The binder covered a surface of the PRC-barrel domain-containing protein made up of an exposed strand edge, the loop following that strand, and a short helix near the amino terminus. All structures and binding outcomes described here were predicted from models of the complex, and none was measured.

Target sequence: MPVTFGREIINREVHDVADDRLGIVTDFTIDIDSGQITNILVMIESDINPQLLPWPTVNGLLSVPVEEIDSVGKVIKLSE

Starting minibinder, 79 residues: PSREERIEILQKEIRRKIAELPRIVTLTTLERYLDEIKEEYKNDEIAVEIVENAKVKLAGLGPNKKPENGQSYLEDLIQ

This is the structural model for those sequences.
């Protein structure tokens, strides 16, 4: 099952499976019907080409489904 | 109408306004919309308190406390 979190993740670093820093969490999306968080929105490092990542951008932010999160600790670690 | 009845009327009205948002919204959009509702109802202290309680619930987001006993998310948020 996906991890759970709240607004404390805003500004937390996001690292990929190789522990490379992708960026920081800027926001997240909520399904108003269920209260579930669906995606995190990540402001990625300026030297990363977002076209090479498997997730789309929305308004300039990388939109990562929460199912892709492996763990939430000092950094958010993605499973890819 | 009693105070309890006014609270229920306002809760229902505020929930209806929030339900006008798209099903999926950012935290930022939801917080901004709550502020807009608060401004619209700024002279109604019951409405302001309802909105302030909702903002506290959003700011204190634990993942996601599930709604109590069959309540929808909006019923839990706006009470």
């Amino acid at each position: 099952m996906p991890v759970t979190f709240g607004r404390e993740i805003i500004n937390r670093e996001v690292h990929d499976v190789a522990d490379d820093r992708l960026g920081i969490v800027t926001d997240f999306t909520i399904d108003i019907d269920s209260g579930q968080i669906t995606n995190i929105l990540v402001m990625i490092e300026s030297d990363i080409n977002p076209q090479l990542l498997p997730w789309p951008t929305v308004n300039g932010l990388l939109s990562v489904p929460v199912e892709e999160i492996d763990s939430v600790g000092k950094v958010i670690k993605l499973s890819e | 109408p009693s105070r309890e009845e006014r609270i229920e009327i306002l809760q229902k009205e505020i929930r209806r306004k929030i339900a006008e948002l798209p099903r999926i919204v950012t935290l930022t959009t939801l917080e901004r919309y709550l502020d807009e509702i608060k401004e619209e109802y700024k002279n109604d202290e019951i409405a302001v308190e309802i909105v302030e309680n909702a903002k506290v619930k959003l700011a204190g987001l634990g993942p996601n406390k599930k709604p109590e006993n069959g309540q929808s998310y909006l019923e839990d948020l706006i009470q």

In the starting model, binder residues R23 to L27 ran alongside the target strand, making backbone hydrogen bonds with target I32, I30 and F28. Binder Y73 lay against the adjoining loop, while binder L61 and N64 approached the amino-terminal segment. Each trial placed substitutions in the working design, meaning the best sequence up to that point, and was compared with it.

Trial 1 introduced V25->Y + T26->L in the binder's strand. V25 had paired with the backbone of target I30 and touched I32, while T26 had rested on target D27. The prediction was that the pair might render the binder far less potent at binding than the working design. Y25 kept the pairing and contacted both isoleucines, and L26 reached target L41, but binder R23 no longer packed against target D31. Larger side chains may have crowded the paired strands, although neither substitution was tested alone.

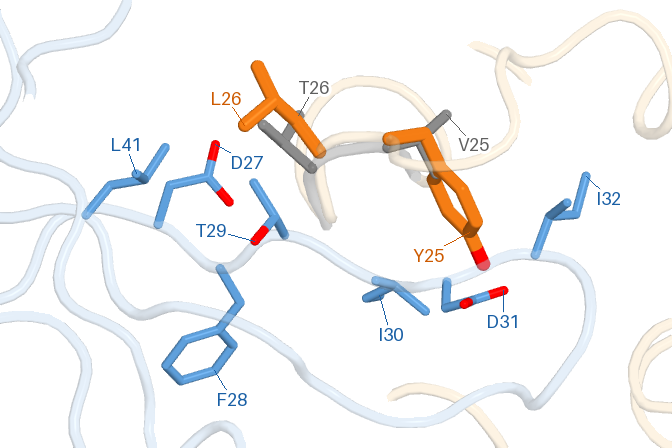
V25->Y + T26->L beside target D27 to I32 and L41, with old side chains gray, new ones orange and target residues blue. Dashes in these pictures mark polar contacts in a single prediction; the discussion ignores those that don't recur across predictions.

Trial 2 made I24->Y at a strand position that lay across target T29 and D31. Given this substitution, the model expected essentially unaltered binding, and it was not kept. Tyrosine covered the same residues, suggesting that the ring offered little beyond what isoleucine supplied.

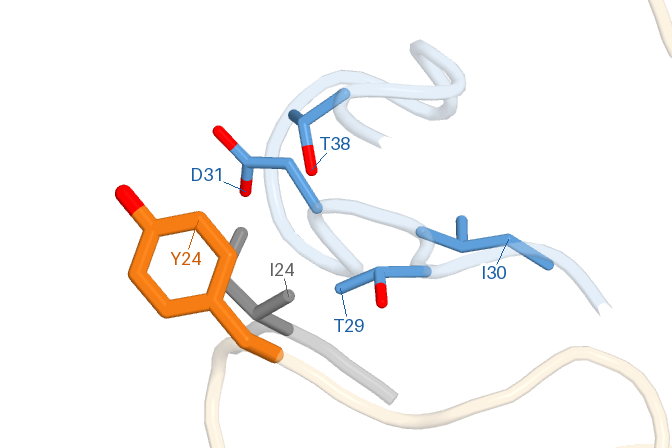
I24->Y with target T29, I30, D31 and T38.

Trial 3 tested L27->Y at the start of the binder's second helix, where leucine touched target R7 and F28 and its backbone bonded to target D27 and F28. The variant was predicted to bind more tightly, and it became the working design. Y27 preserved those interactions and extended to target I10 and I30. Fuller coverage of this hydrophobic patch probably outweighed the loss of the salt bridge from binder E31 to target R7 and of some packing on target I32.

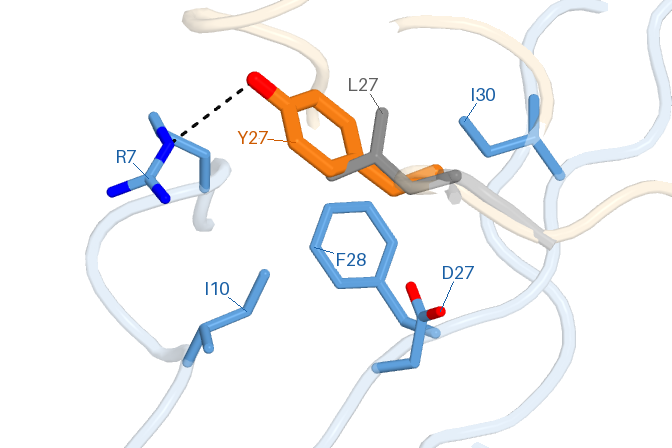
L27->Y among target R7, I10, D27, F28 and I30.

Trial 4 made I18->V in the first helix, at a residue that only grazed target I32. The modelled interface was plausibly as stable as before, and I18 stayed. Valine made the same marginal contact, consistent with a peripheral position.

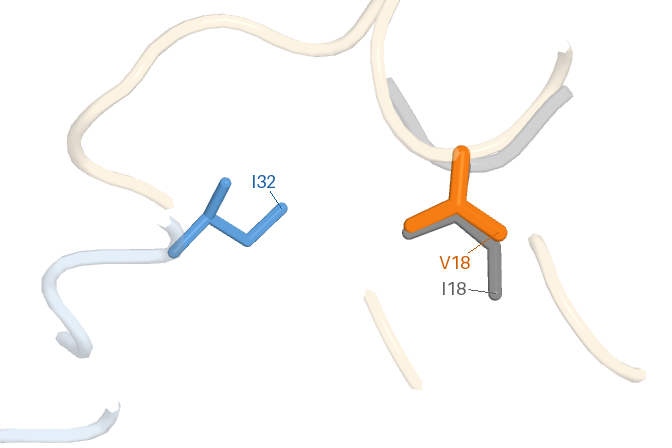
I18->V near target I32.

Trial 5 combined T28->G + L58->R. T28, in the second helix, had hydrogen-bonded to target D27 through both backbone and side chain; L58, in the third, had lightly brushed target I30. There was reason to expect much weaker binding. The binder shifted on the target, R58 engaged target T4, and the bonds from position 28 disappeared, as did packing of binder Y27 on target I10 and binder Y73 on target I32. Glycine may have loosened the helix start, or arginine may have displaced the binder; the trial could not separate these effects.

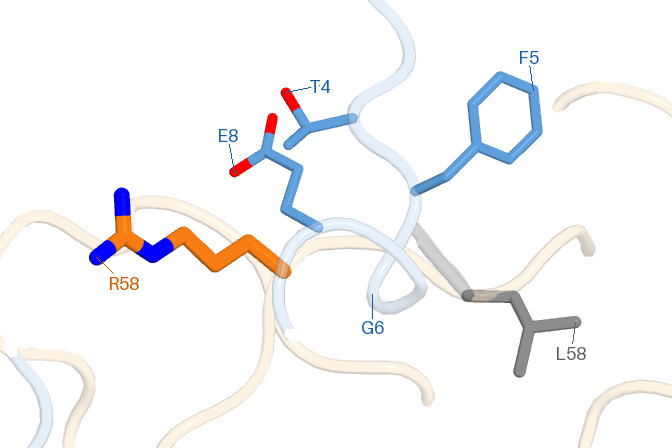
L58->R near target T4, F5, G6 and E8, with the old binder laid onto the new pose.

Trial 6 placed L61->T in a binder loop, where leucine now rested against target I30 and I37. Computed binding was about the same, and the substitution was set aside. Threonine gave up that packing and only skimmed target F5. The contacts did not explain why the loss was tolerated.

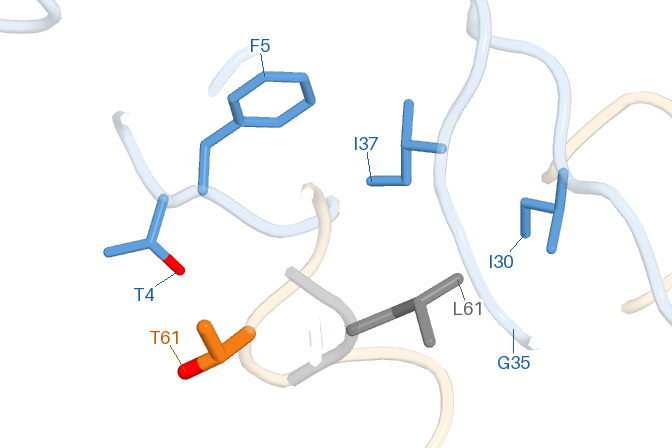
L61->T with target T4, F5, I30, G35 and I37.

Trial 7 paired L61->P + Y73->K. Besides the leucine touching target I30 and I37, this replaced a fourth-helix tyrosine that covered target I32, S34 and G35 and bonded to the backbone of D33. In the model, the pair appeared to make the binder less potent at binding. P61 scarcely reached the target, and K73 kept the backbone bond but packed only on S34. Because position 61 had already lost its packing without evident cost, removal of the ring was a likely cause, although proline could also have distorted the loop.

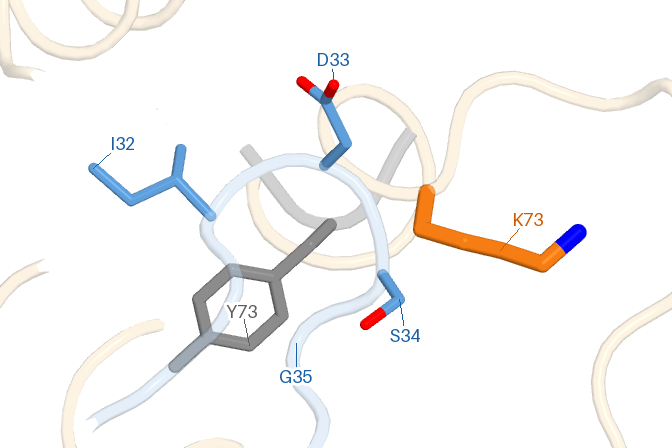
Y73->K beside target I32, D33, S34 and G35.

Trial 8 made R23->K just before the binder's strand. Arginine had formed salt bridges with target D31 and D33 and a backbone bond with I32. Given lysine, the model expected little change in binding, and R23 was retained. The salt bridges and backbone bond survived, so either positive side chain seemed to suit this acidic site.

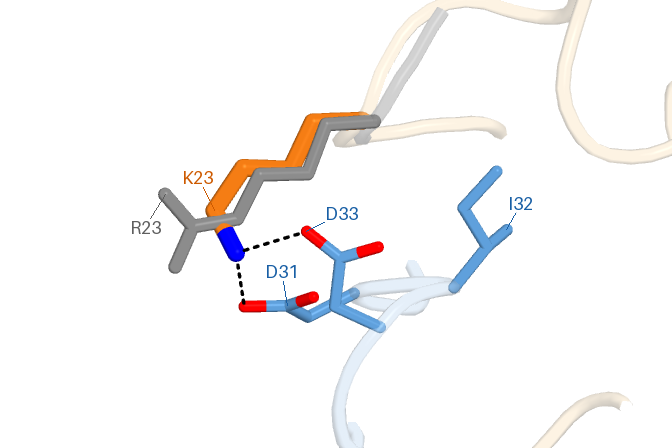
R23->K facing target D31, I32 and D33.

Trial 9 tested A59->K in the third helix, where alanine shared a backbone hydrogen bond with target R7. The variant was expected to bind about as well as the working design and was not adopted. Lysine lay against R7 in place of that bond, and binder Y27 lost touch with target I10. That contact alone was therefore unlikely to explain the benefit of a ring at position 27.

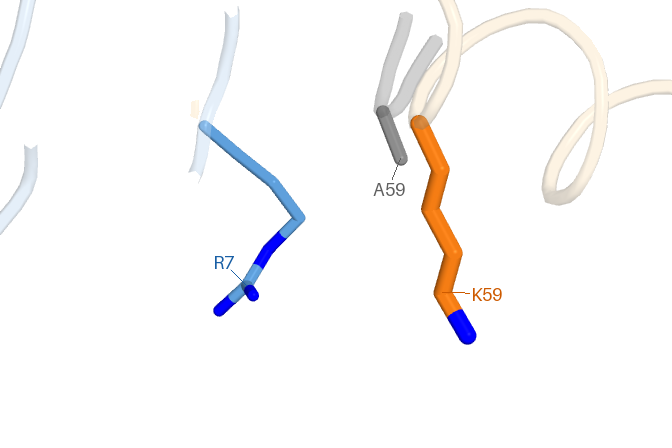
A59->K next to target R7.

Trial 10 introduced Y27->L + N64->V. Y27 had spanned target R7, I10, F28 and I30, whereas the loop residue N64 had only a glancing contact with target Q36. The resulting interface was predicted to be less stable. Leucine fell short of I10, and V64 remained peripheral. Together with trial 3, this pointed to loss of the ring, for which the restored salt bridge between binder E31 and target R7 apparently did not compensate.

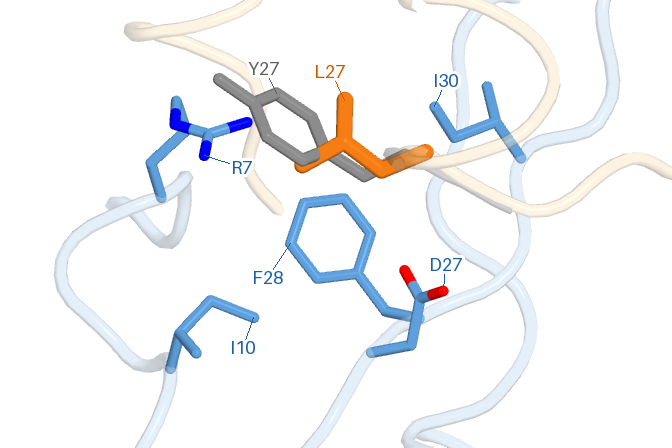
Y27->L among target R7, I10, D27, F28 and I30.

Trial 11 combined T26->R + Y73->K, replacing the strand threonine on target D27 and the tyrosine over target I32, S34 and G35. The calculation gave reason to expect weaker binding. R26 formed a salt bridge with D27 and reached target L41, but K73 nearly lost contact with the target loop. The substitution shared with trial 7 suggested that flexible, charged lysine was a poor replacement for a flat ring, though it was never tested alone.

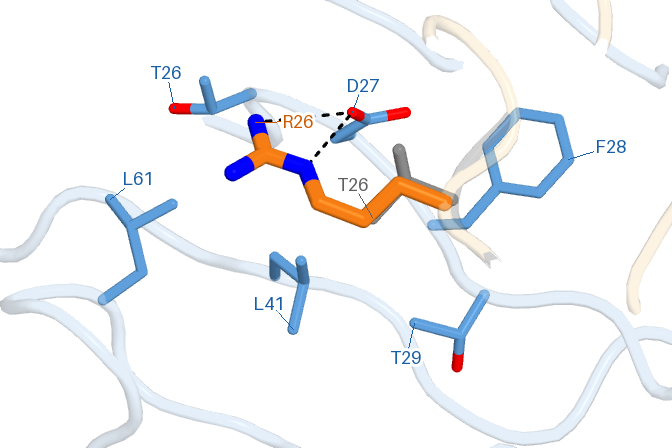
Binder T26->R with target D27, F28, T29 and L41.

Trial 12 made V25->T + Y27->F. V25 had paired with the backbone of target I30, and Y27 had covered target R7, I10, F28 and I30. Binding was computed to be essentially unaltered, leaving the working design unchanged. Both new residues reproduced the old contacts. The tyrosine hydroxyl thus seemed dispensable, and threonine, branched like valine, probably fitted the strand in the same way.

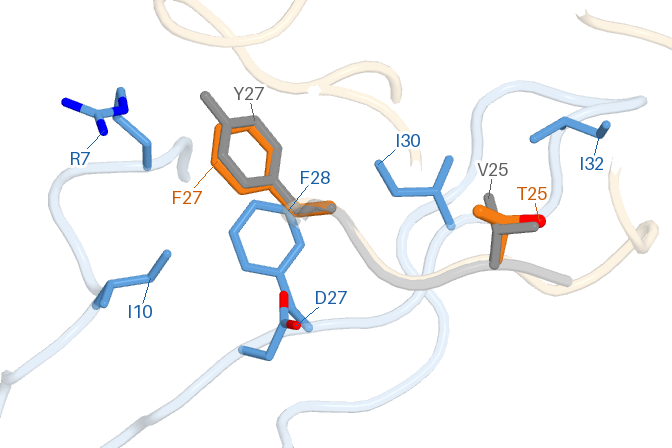
V25->T + Y27->F with target R7, I10, D27, F28, I30 and I32.

Trial 13 tested T28->H + A59->Y, at helix positions hydrogen-bonded to target D27 and R7, respectively. The pair was predicted to leave the binder about equally potent at binding and was not carried forward. H28 kept the backbone bond to D27 and exchanged the side-chain bond for packing, while Y59 leaned on R7. Set against glycine in trial 5, this suggested that the backbone bond at position 28 mattered more than the hydroxyl.

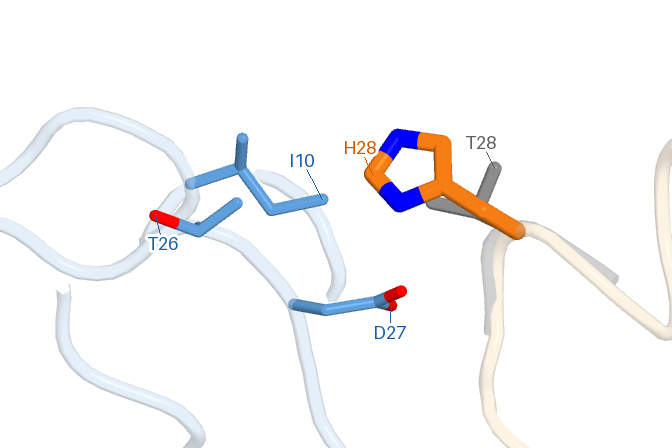
T28->H near target I10, T26 and D27.

Trial 14 placed N64->Y + K65->R in the loop after the third helix, where the old residues lay at the fringe of target Q36 and S34, respectively. Given both, the model expected similar binding, and neither was kept. Y64 remained marginal, and R65 settled against Q36. Extra contact with this polar rim apparently added little.

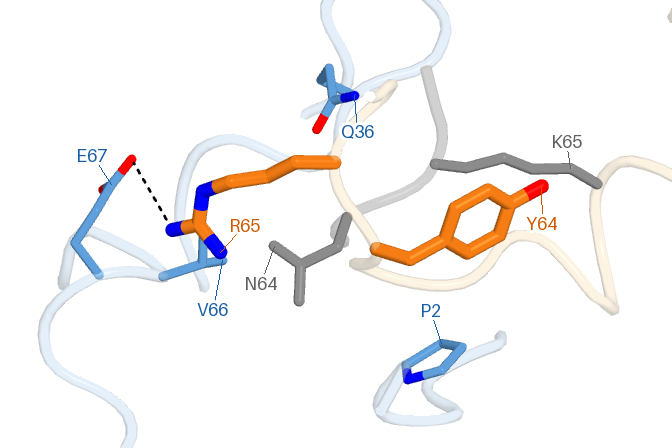
N64->Y + K65->R near target P2, Q36, V66 and E67, with the old binder laid onto the new pose.

Trial 15 combined Y27->F + P63->F. Y27 had occupied the patch around target I10 and F28, and the loop proline had rested on target F5. The variant was predicted to bind more tightly and became the working design. F27 kept the tyrosine's contacts, while F63 bonded to the backbone of target T4 and nestled among target G6, I9, I37 and V66. Replacing proline supplies a backbone amide hydrogen, and a phenyl ring suits such nonpolar surroundings. In light of trial 12, position 63 was the likelier source of the gain, but no variant isolated it.

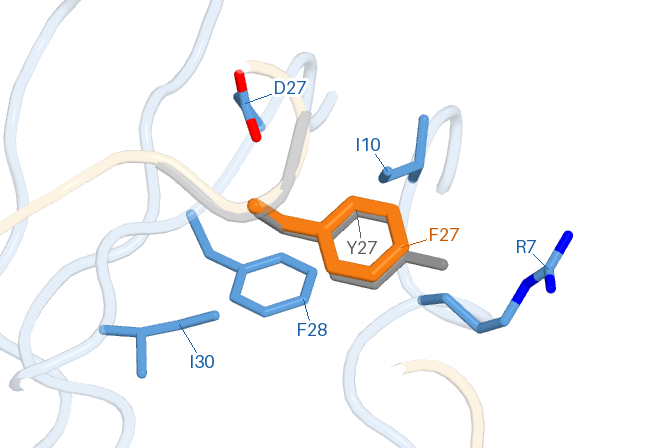
Y27->F among target R7, I10, D27, F28 and I30.

Trial 16 introduced L61->V + G62->P in the same loop. L61 had bonded to the backbone of target G6 and touched I30 and I37, while G62 had passed close to target T4, F5, G6 and I37. The modelled interface was plausibly less stable. V61 kept the bond and contacted target F28 and I37, and P62 remained loosely apposed. These modest changes explained little; proline may have restricted a backbone shape available to glycine.

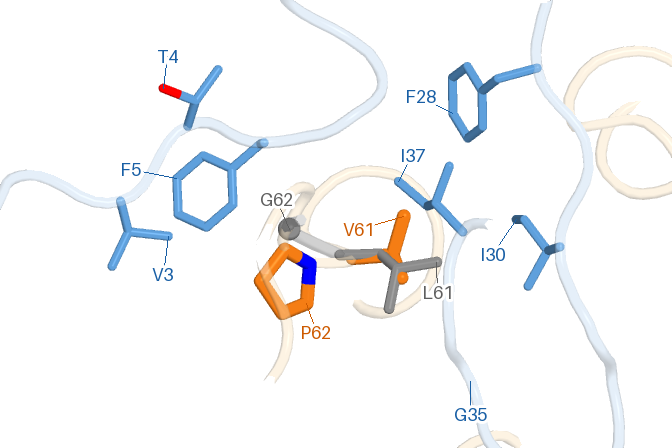
L61->V + G62->P with target T4, F5, F28, I30 and I37.

Trial 17 made T28->S at the helix residue whose backbone and hydroxyl both bonded to target D27. There was reason to expect neither stronger nor weaker binding, and T28 remained. Serine preserved these bonds, implying that the threonine methyl group contributed little.

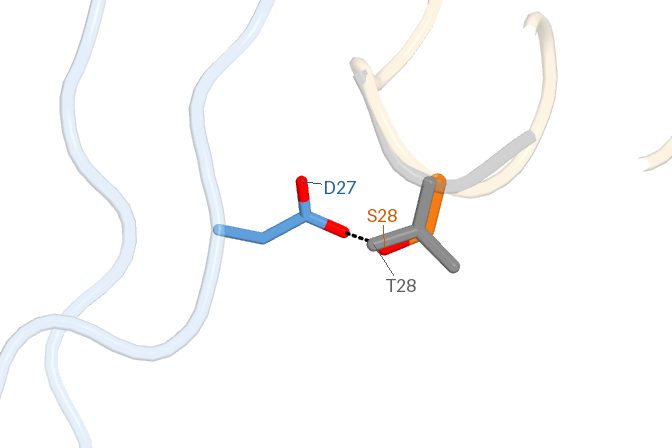
T28->S beside target D27.

Trial 18 tested L58->F in the third helix, where leucine only just reached target I30. Weaker binding was computed. Phenylalanine packed against I30, but binder F27 lost target I10 and binder Y73 lost target I32. The same contacts had vanished in trial 5, suggesting that a larger residue at position 58 disturbed the seating of both rings.

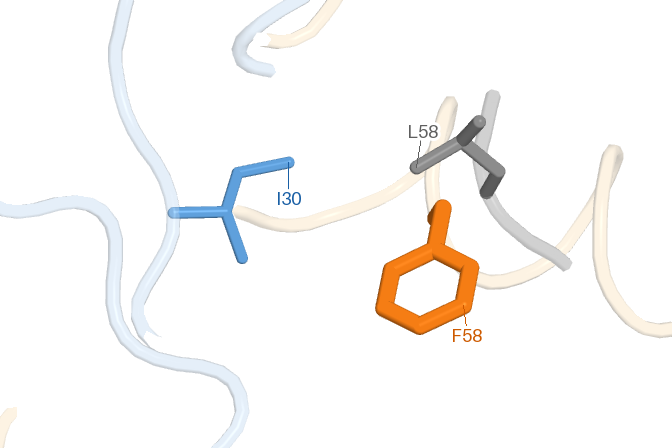
L58->F beside target I30.

Trial 19 paired F63->L + Y73->F. F63 had sat among target G6, I9, I37 and V66, while Y73 had covered target I32 and G35 and bonded to the D33 backbone. The pair was predicted to leave the binder similarly potent at binding and was not adopted. L63 kept the bond to target T4 and the contacts with I9 and I37. F73 lost its backbone bond but still covered the loop, and binder L30 and L74 gained contact with target I32. Retained nonpolar packing probably sufficed at both sites.

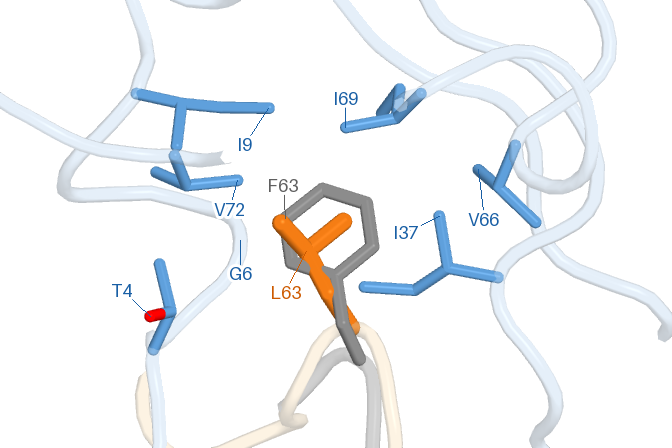
F63->L among target T4, G6, I9, I37 and V66.

The best design overall came from trial 15 and differed from the start by L27->F + P63->F. Its interface was modelled with confidence, and its predicted binding was far better than that of the start.

Final sequence: PSREERIEILQKEIRRKIAELPRIVTFTTLERYLDEIKEEYKNDEIAVEIVENAKVKLAGLGFNKKPENGQSYLEDLIQ

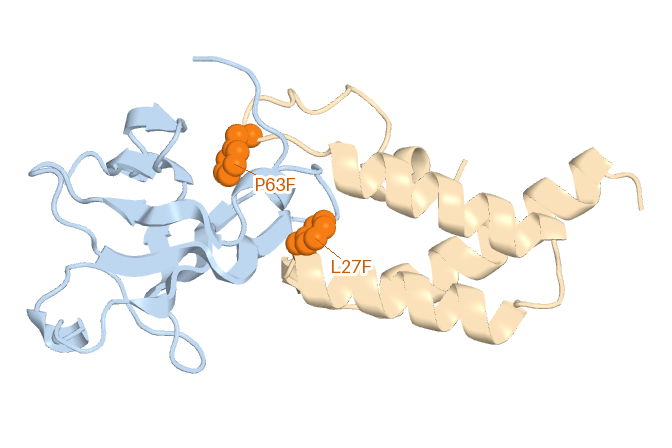
The final complex, with the target pale blue, the binder pale orange and side chains differing from the start as orange spheres.

The predictions favored a binder that paired its backbone with the target strand and placed nonpolar side chains on the neighboring patches. Binder position 27 did best with an aromatic ring over target R7, I10, F28 and I30. Position 63 appeared to suit phenylalanine or leucine against target I9 and I37, with a backbone able to bond to T4, and position 73 suited tyrosine or phenylalanine over the target's I32 loop. Supporting features were a positive residue at binder position 23 facing target D31 and D33, a compact branched residue at 25, and a backbone bond from 28 to target D27.

The predictions disfavored leucine at binder position 27 and added bulk at 58. With less certainty, because the substitutions came in pairs, they also argued against enlarging 25 and 26 together, glycine at 28, proline at 61 or 62, and lysine at 73. Several of these variants gained contacts while disturbing existing ones, so the favored additions were those that left the strand pairing and the ring packing in place.